Researcher: The target is the PTS system mannose-specific transporter subunit IIA from Gammaproteobacteria.

Target sequence: MKALKGQTGWKKRPLRPRLPQRQKPPHRPNPWGPNDYMVIGLARIDDRLIHGQVATRWTKETNVTRIIVVSDEVAADTVRKTLLTQVAPPGVTAHVVDVAKMIRVYNNPKYAGQRVMLLFTNPTDVERIVEGGVKITSVNIGGMAFRQGKTQVNNAISVDAKDIEAFKKLNARGIELEARKVSTDPKLKMMDLIAKVDK

Starting nanobody, numbered sequentially: QVQLVESGGGSVQAGGSLRLSCAASGYTVSTALNAWFRQAPGKGDERVAVIYSKIGLLNYADSVKGRFTISQDNAKNTVYLQMNSLKPEDTALYYCASITGDVSGLFFENWGQGTQVTVSS

The two are predicted to dock like this:
């Protein structure tokens, strides 16, 4: 079997392109003010995505005009994309992008000032876009369904080792990780929930 | 209480046709997302066809496009899968499933027990 292409010519295959030789975000002098980027009104992990009044309540509370589902897996599924674009709450449009596209869209000044909700199915994808330069200061964890191989940390959230590692990375960046299903619930610290099962 | 009961499976020669039925009770098929799945021996589950009349959604797996047709009869509260030009690779346990609540995550809530389809060369 031929060697993987990712191992060819390291000096000729730099990591993904970035701004030339300047500090990555969140370096203090951002050359773009708040209107130079999308305004992220909410970043939420909820593997049911757009469902019931939960998504409707959150869109109203955060005053977003767009919901952007960020997932390689969902972006590749035509049925899920069709459903998501057609079940958005009134007054809100829904979009589906893979992780790489979300990073490109966030950095495109054409979309500056647009107020959006980002929806994710897992914390790994959140960490991926944060590493790609998308500025997120807080993540709401609304739901992560139990599946075989995951450990339940409360009645709405189950995690595996990959999830825990991603949450630890996000926490180490100073990002708030708060668990609540609806905006009127008290915030629970996600890292406290993880500490009960991460021994 | 939701129940899904499949029928119409059986053995057929390659090139033949079968029509599967999924009789639904406890919900109205016209307001739900309905789907057919199959599980071939030694393989994982495959979503074969989806119908969601509320938004006019029809979708098929690439492996069955042009050969299979999903439909529903609202008066009989029944979902169908018409299978034409059958191949030995279509041999599987076929079962229906539905979502009666929020559809966006594709978390199927209701499942039938299935009907066997065997296609011989």

Modeller: All structures and binding outcomes here are computed predictions, not measurements.

Researcher: The first step mutates the nanobody with L33D in CDR1 and G105W in CDR3. L33 rests on target L83, and the G105 backbone hydrogen-bonds to target R80. What happens?

Modeller: Predicted affinity decreases sharply, and no reliable pose emerges. A charge beside leucine or a bulky ring replacing glycine could each be responsible. The starting design remains the reference.

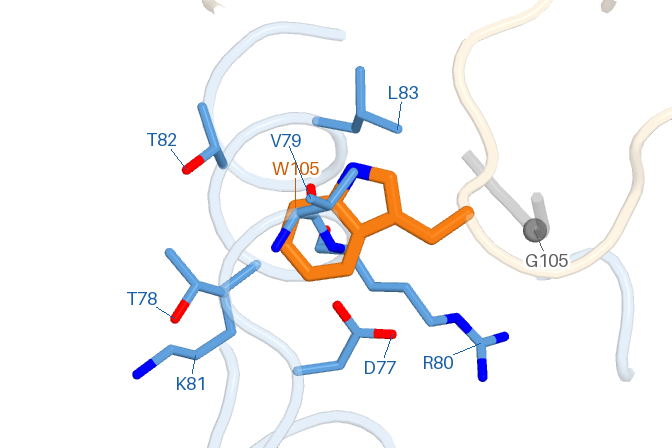
G105W is laid onto the earlier pose near target D77 to L83, with the old side chain gray, the new one orange and target residues blue. Only one of the repeated predictions is pictured each time, with dashes for its possible hydrogen bonds; the text counts only contacts that most of the models share.

Researcher: What about S104A? This CDR3 serine hydrogen-bonds to the backbone of target R48 and I50, and touches I50 and L84.

Modeller: The calculation strongly disfavors it, so it is dropped. Alanine keeps only the contact with I50. The missing hydroxyl probably anchored the loop to the target's backbone.

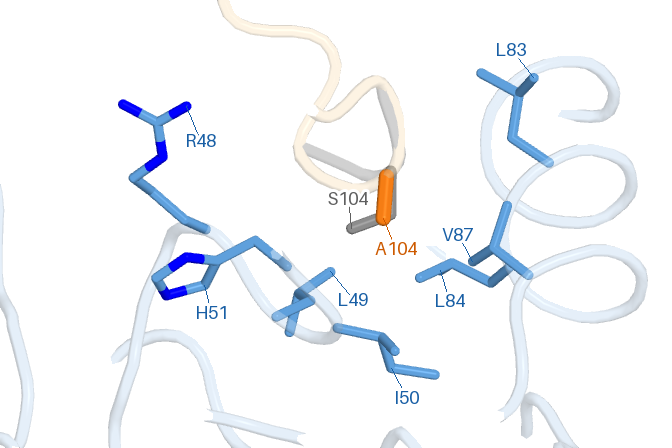
S104A is shown with target R48, I50 and L84.

Researcher: And L106W, where the CDR3 leucine lies against V79, R80 and L83 on the target's helix?

Modeller: That is predicted to bind better and becomes the reference. Tryptophan meets the same residues, and its broad ring probably covers them more fully. Nanobody I55 now reaches L83 and G105 forms a backbone hydrogen bond with target R48, while nanobody V50 and F107 lose their contacts.

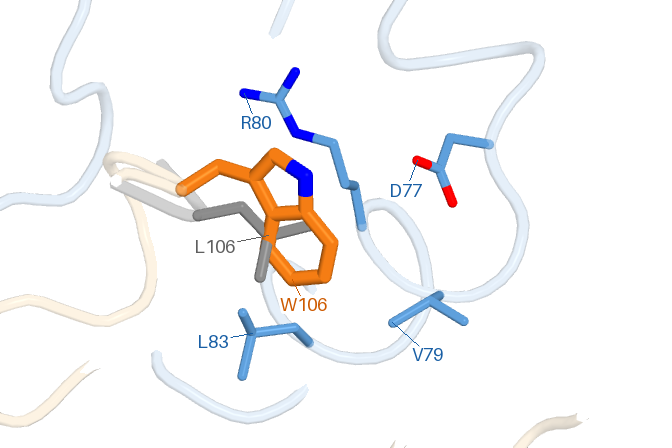
L106W is shown with target V79, R80 and L83.

Researcher: How do L33I and V103I fare together? L33 now only grazes target L83, while V103 in CDR3 sits against it.

Modeller: They are expected to hurt, and neither is kept. I33 contacts L83, but I103 turns to target V87, and nanobody I55 loses L83. Shape may matter here as well as hydrophobicity, though the pair's effects can't be separated.

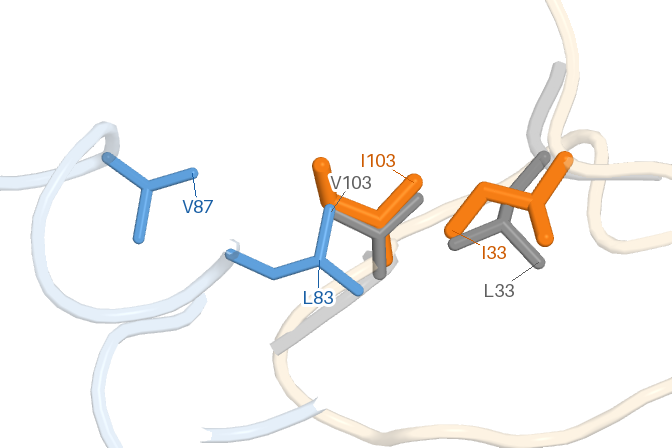
V103I and L33I are shown with target L83 and V87.

Researcher: What does S104D do? The serine still bonds to the backbone of target R48 and I50.

Modeller: It is predicted to bind far worse, with no dependable pose, so serine stays. Aspartate is larger, charged and normally unable to donate a hydrogen bond, which probably suits this partly nonpolar site poorly.

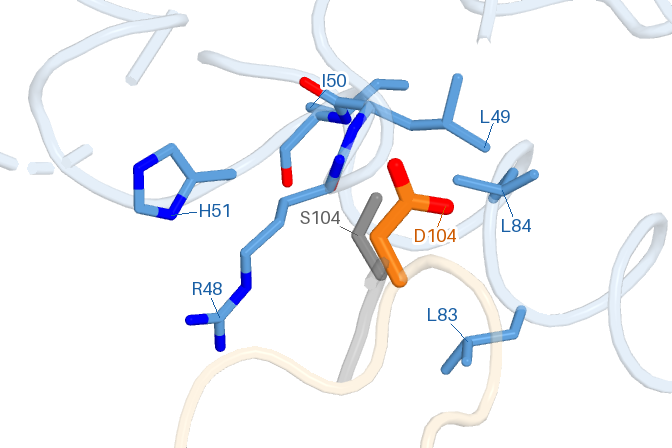
S104D is laid onto the earlier pose near target R48, I50 and H51.

Researcher: In CDR2, L57 touches target T82 and N59 touches target V79. What about L57M with N59Y?

Modeller: Predicted affinity decreases steeply, and the pair is discarded. The model cannot place the nanobody with confidence. Longer or bulkier side chains may crowd the helix, but either mutation could be the cause.

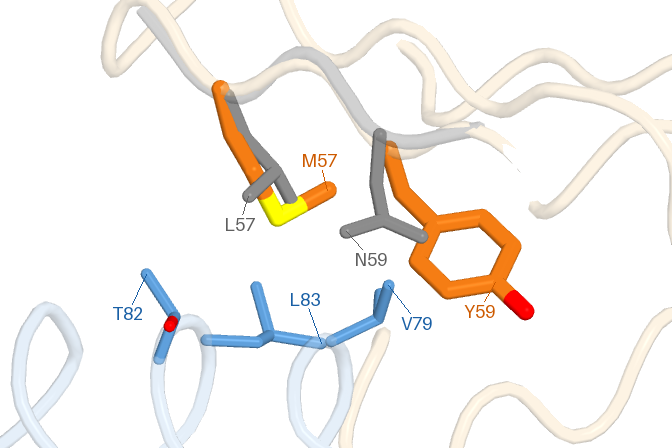
L57M and N59Y are laid onto the earlier pose near target V79, T82 and L83.

Researcher: Take G105T with F107Q in CDR3. G105 has its backbone bond to target R48, and F107 has no consistent partner.

Modeller: The calculation favors this pair, making it the new reference. Both new side chains lie against R48, and modest polar groups may suit that arginine's surroundings, though neither earns the credit alone. The pose shifts: S104 gains target V87 but loses its bond to R48, while nanobody I55 leaves L83 and D102 leaves target H51.

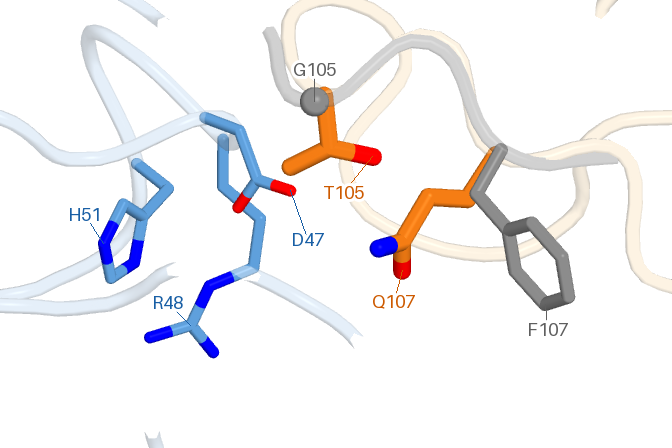
G105T and F107Q are shown with target D47, R48 and H51.

Researcher: Nanobody L33 and Y52, the latter in CDR2, both contact target L83. How does L33F with Y52M do?

Modeller: It is expected to hurt badly and is set aside. With no trustworthy pose, I can only suggest that moving the aromatic bulk from one position to the other spoils the fit around L83.

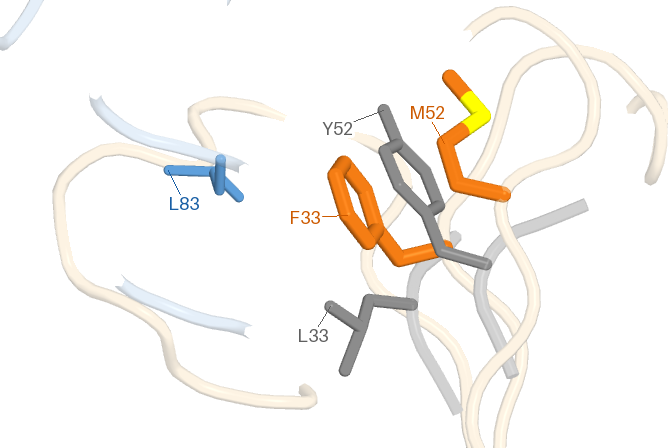
L33F and Y52M are shown with target L83.

Researcher: And V103Y, replacing the valine that leans on target L83?

Modeller: Predicted affinity decreases, so the reference stands. Tyrosine reaches both L83 and V87, and the pose moves, bringing nanobody V50 onto target V79. The added contacts don't explain the decline; perhaps accommodating the ring disturbs the fit elsewhere.

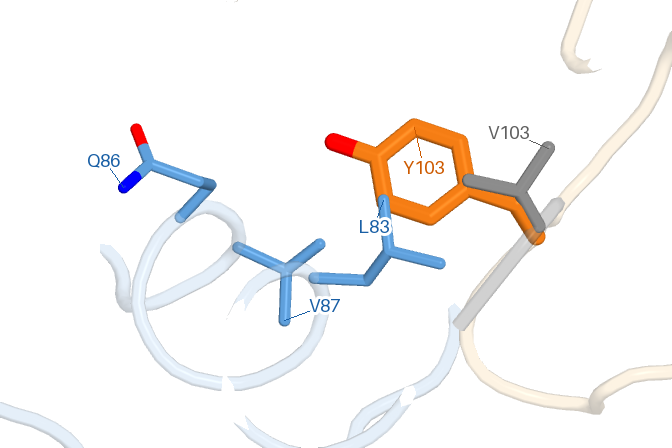
V103Y is shown with target L83, Q86 and V87.

Researcher: Consider S104F with W106Q. S104 bonds to the backbone of target I50 and touches V87, while W106 covers V79, R80 and L83.

Modeller: This is heavily disfavored by the calculation and goes no further. In a shifted pose, F104 meets L83, L84 and V87 and bonds to R80 through its backbone, but the I50 bond is gone. Q106 retains only R80. Nanobody V50 gains V79, whereas L33, D102 and T105 lose their contacts. The new packing apparently cannot compensate for so many losses.

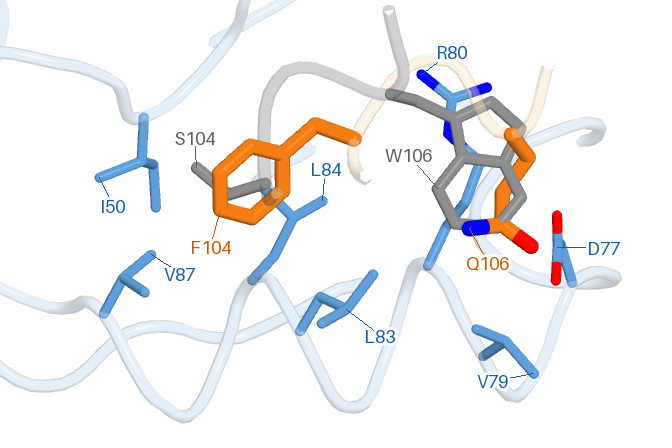
S104F and W106Q are shown with target I50, V79, R80, L83, L84 and V87.

Researcher: What about V50L in the nanobody's CDR2, where valine only brushes target V79?

Modeller: It is predicted to bind much worse, so valine stays. Leucine does contact V79, but the pose shifts and S104 trades target V87 for packing against I50. The contacts don't account for so large a drop, though the extra bulk may displace the nanobody.

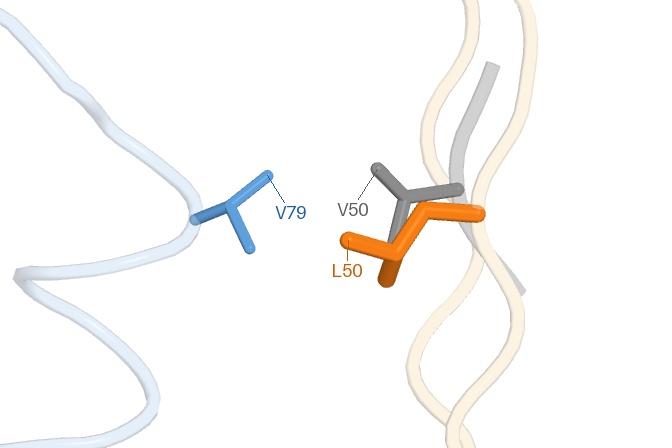
V50L is shown with target V79.

Researcher: How about L33A with S104A? The leucine touches target L83, and the serine engages target I50 and V87.

Modeller: Predicted affinity decreases greatly, no convincing pose remains, and neither is retained. S104A was already very costly alone, so this says little about alanine at 33.

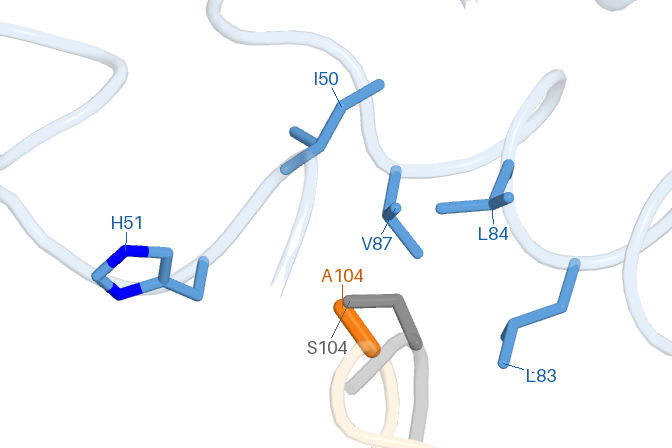
S104A is shown with target I50, H51 and V87.

Researcher: And L33N alone, at that same contact with target L83?

Modeller: The calculation disfavors it by a wide margin and finds no reliable pose, so leucine stays. Asparagine is similar in size but polar, which suggests this position needs a nonpolar surface.

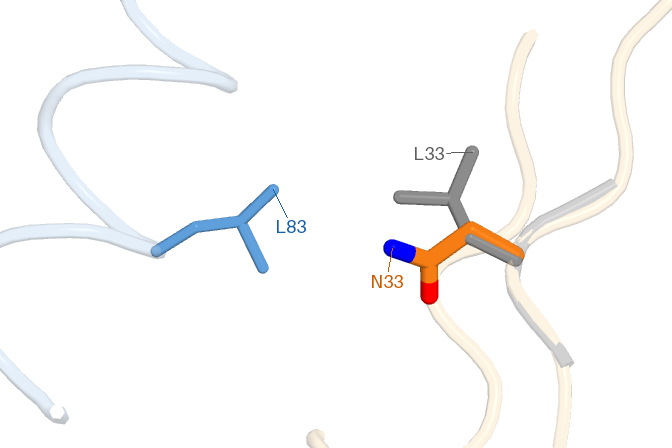
L33N is laid onto the earlier pose near target L83.

Researcher: What does V103I do by itself, with valine starting against target L83?

Modeller: It is expected to hurt, leaving the reference unchanged. Isoleucine keeps L83, and the pose shifts so that nanobody D102 touches target H51. Those contacts offer no clear explanation, but together with tyrosine the result suggests limited room at 103.

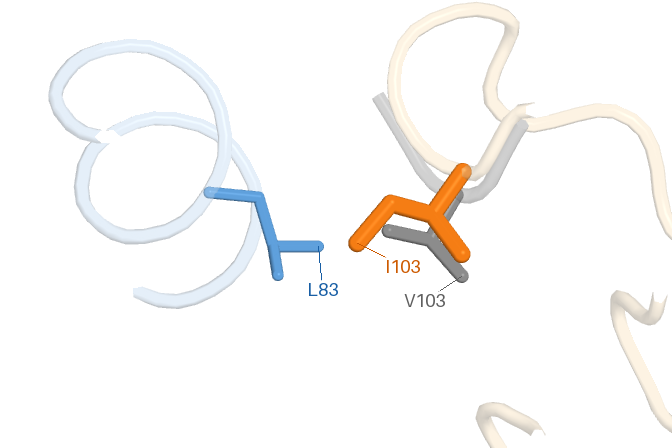
V103I is shown with target L83.

Researcher: And D102Q in CDR3, where aspartate hydrogen-bonds to the backbone of target G52?

Modeller: Predicted affinity increases, and the mutation is kept. Glutamine preserves the G52 bond and, as the pose shifts, also lies against target H51. Its longer, neutral side chain may reach the histidine without the cost of partly burying a charge.

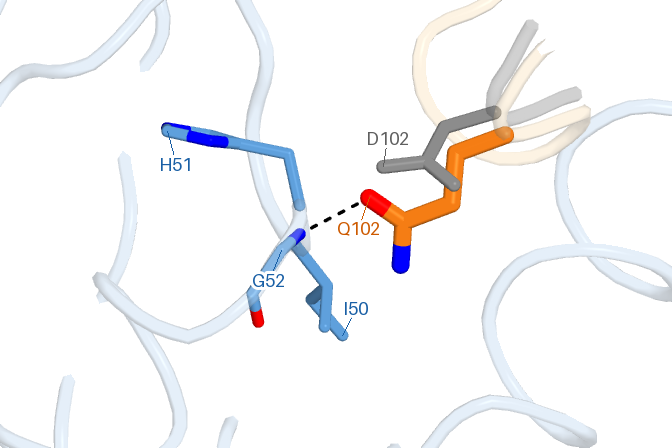
D102Q is shown with target I50, H51 and G52.

Researcher: Which design comes out best overall?

Modeller: The one carrying D102Q, G105T, L106W and F107Q, all in CDR3. It has a confidently modelled interface and is predicted to bind far better than the start.

Final sequence: QVQLVESGGGSVQAGGSLRLSCAASGYTVSTALNAWFRQAPGKGDERVAVIYSKIGLLNYADSVKGRFTISQDNAKNTVYLQMNSLKPEDTALYYCASITGQVSTWQFENWGQGTQVTVSS

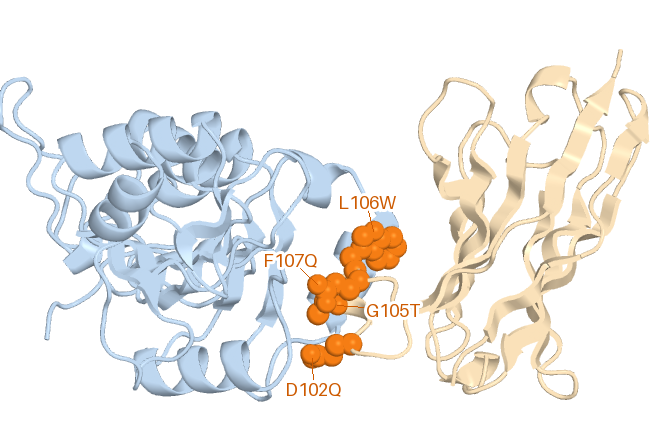
The whole final complex shows the target in pale blue, the nanobody in pale orange and the mutated side chains as orange spheres.

Researcher: What does this target want from a binder?

Modeller: The predictions favor nonpolar cover for its helix and polar partners for its loop. On the helix, target L83 is surrounded by nanobody L33, Y52, V103 and W106, with the broad tryptophan also spanning V79 and R80. Nanobody L57 and N59 meet V79, and framework R47 forms a salt bridge with target D77, although that bridge is never tested by mutation.

Along the target's loop, the calculation prefers a small hydrogen-bonding serine at nanobody position 104 for the I50 backbone, neutral glutamine at 102 for H51 and G52, and the T105 and Q107 pair against R48.

The predictions argue against replacing S104, making position 33 polar, or enlarging the nanobody's valines at 50 and 103. The tested CDR2 pair L57M and N59Y is also disfavored. Extra bulk is expected to help at 106, but elsewhere a new contact often comes with lower predicted affinity.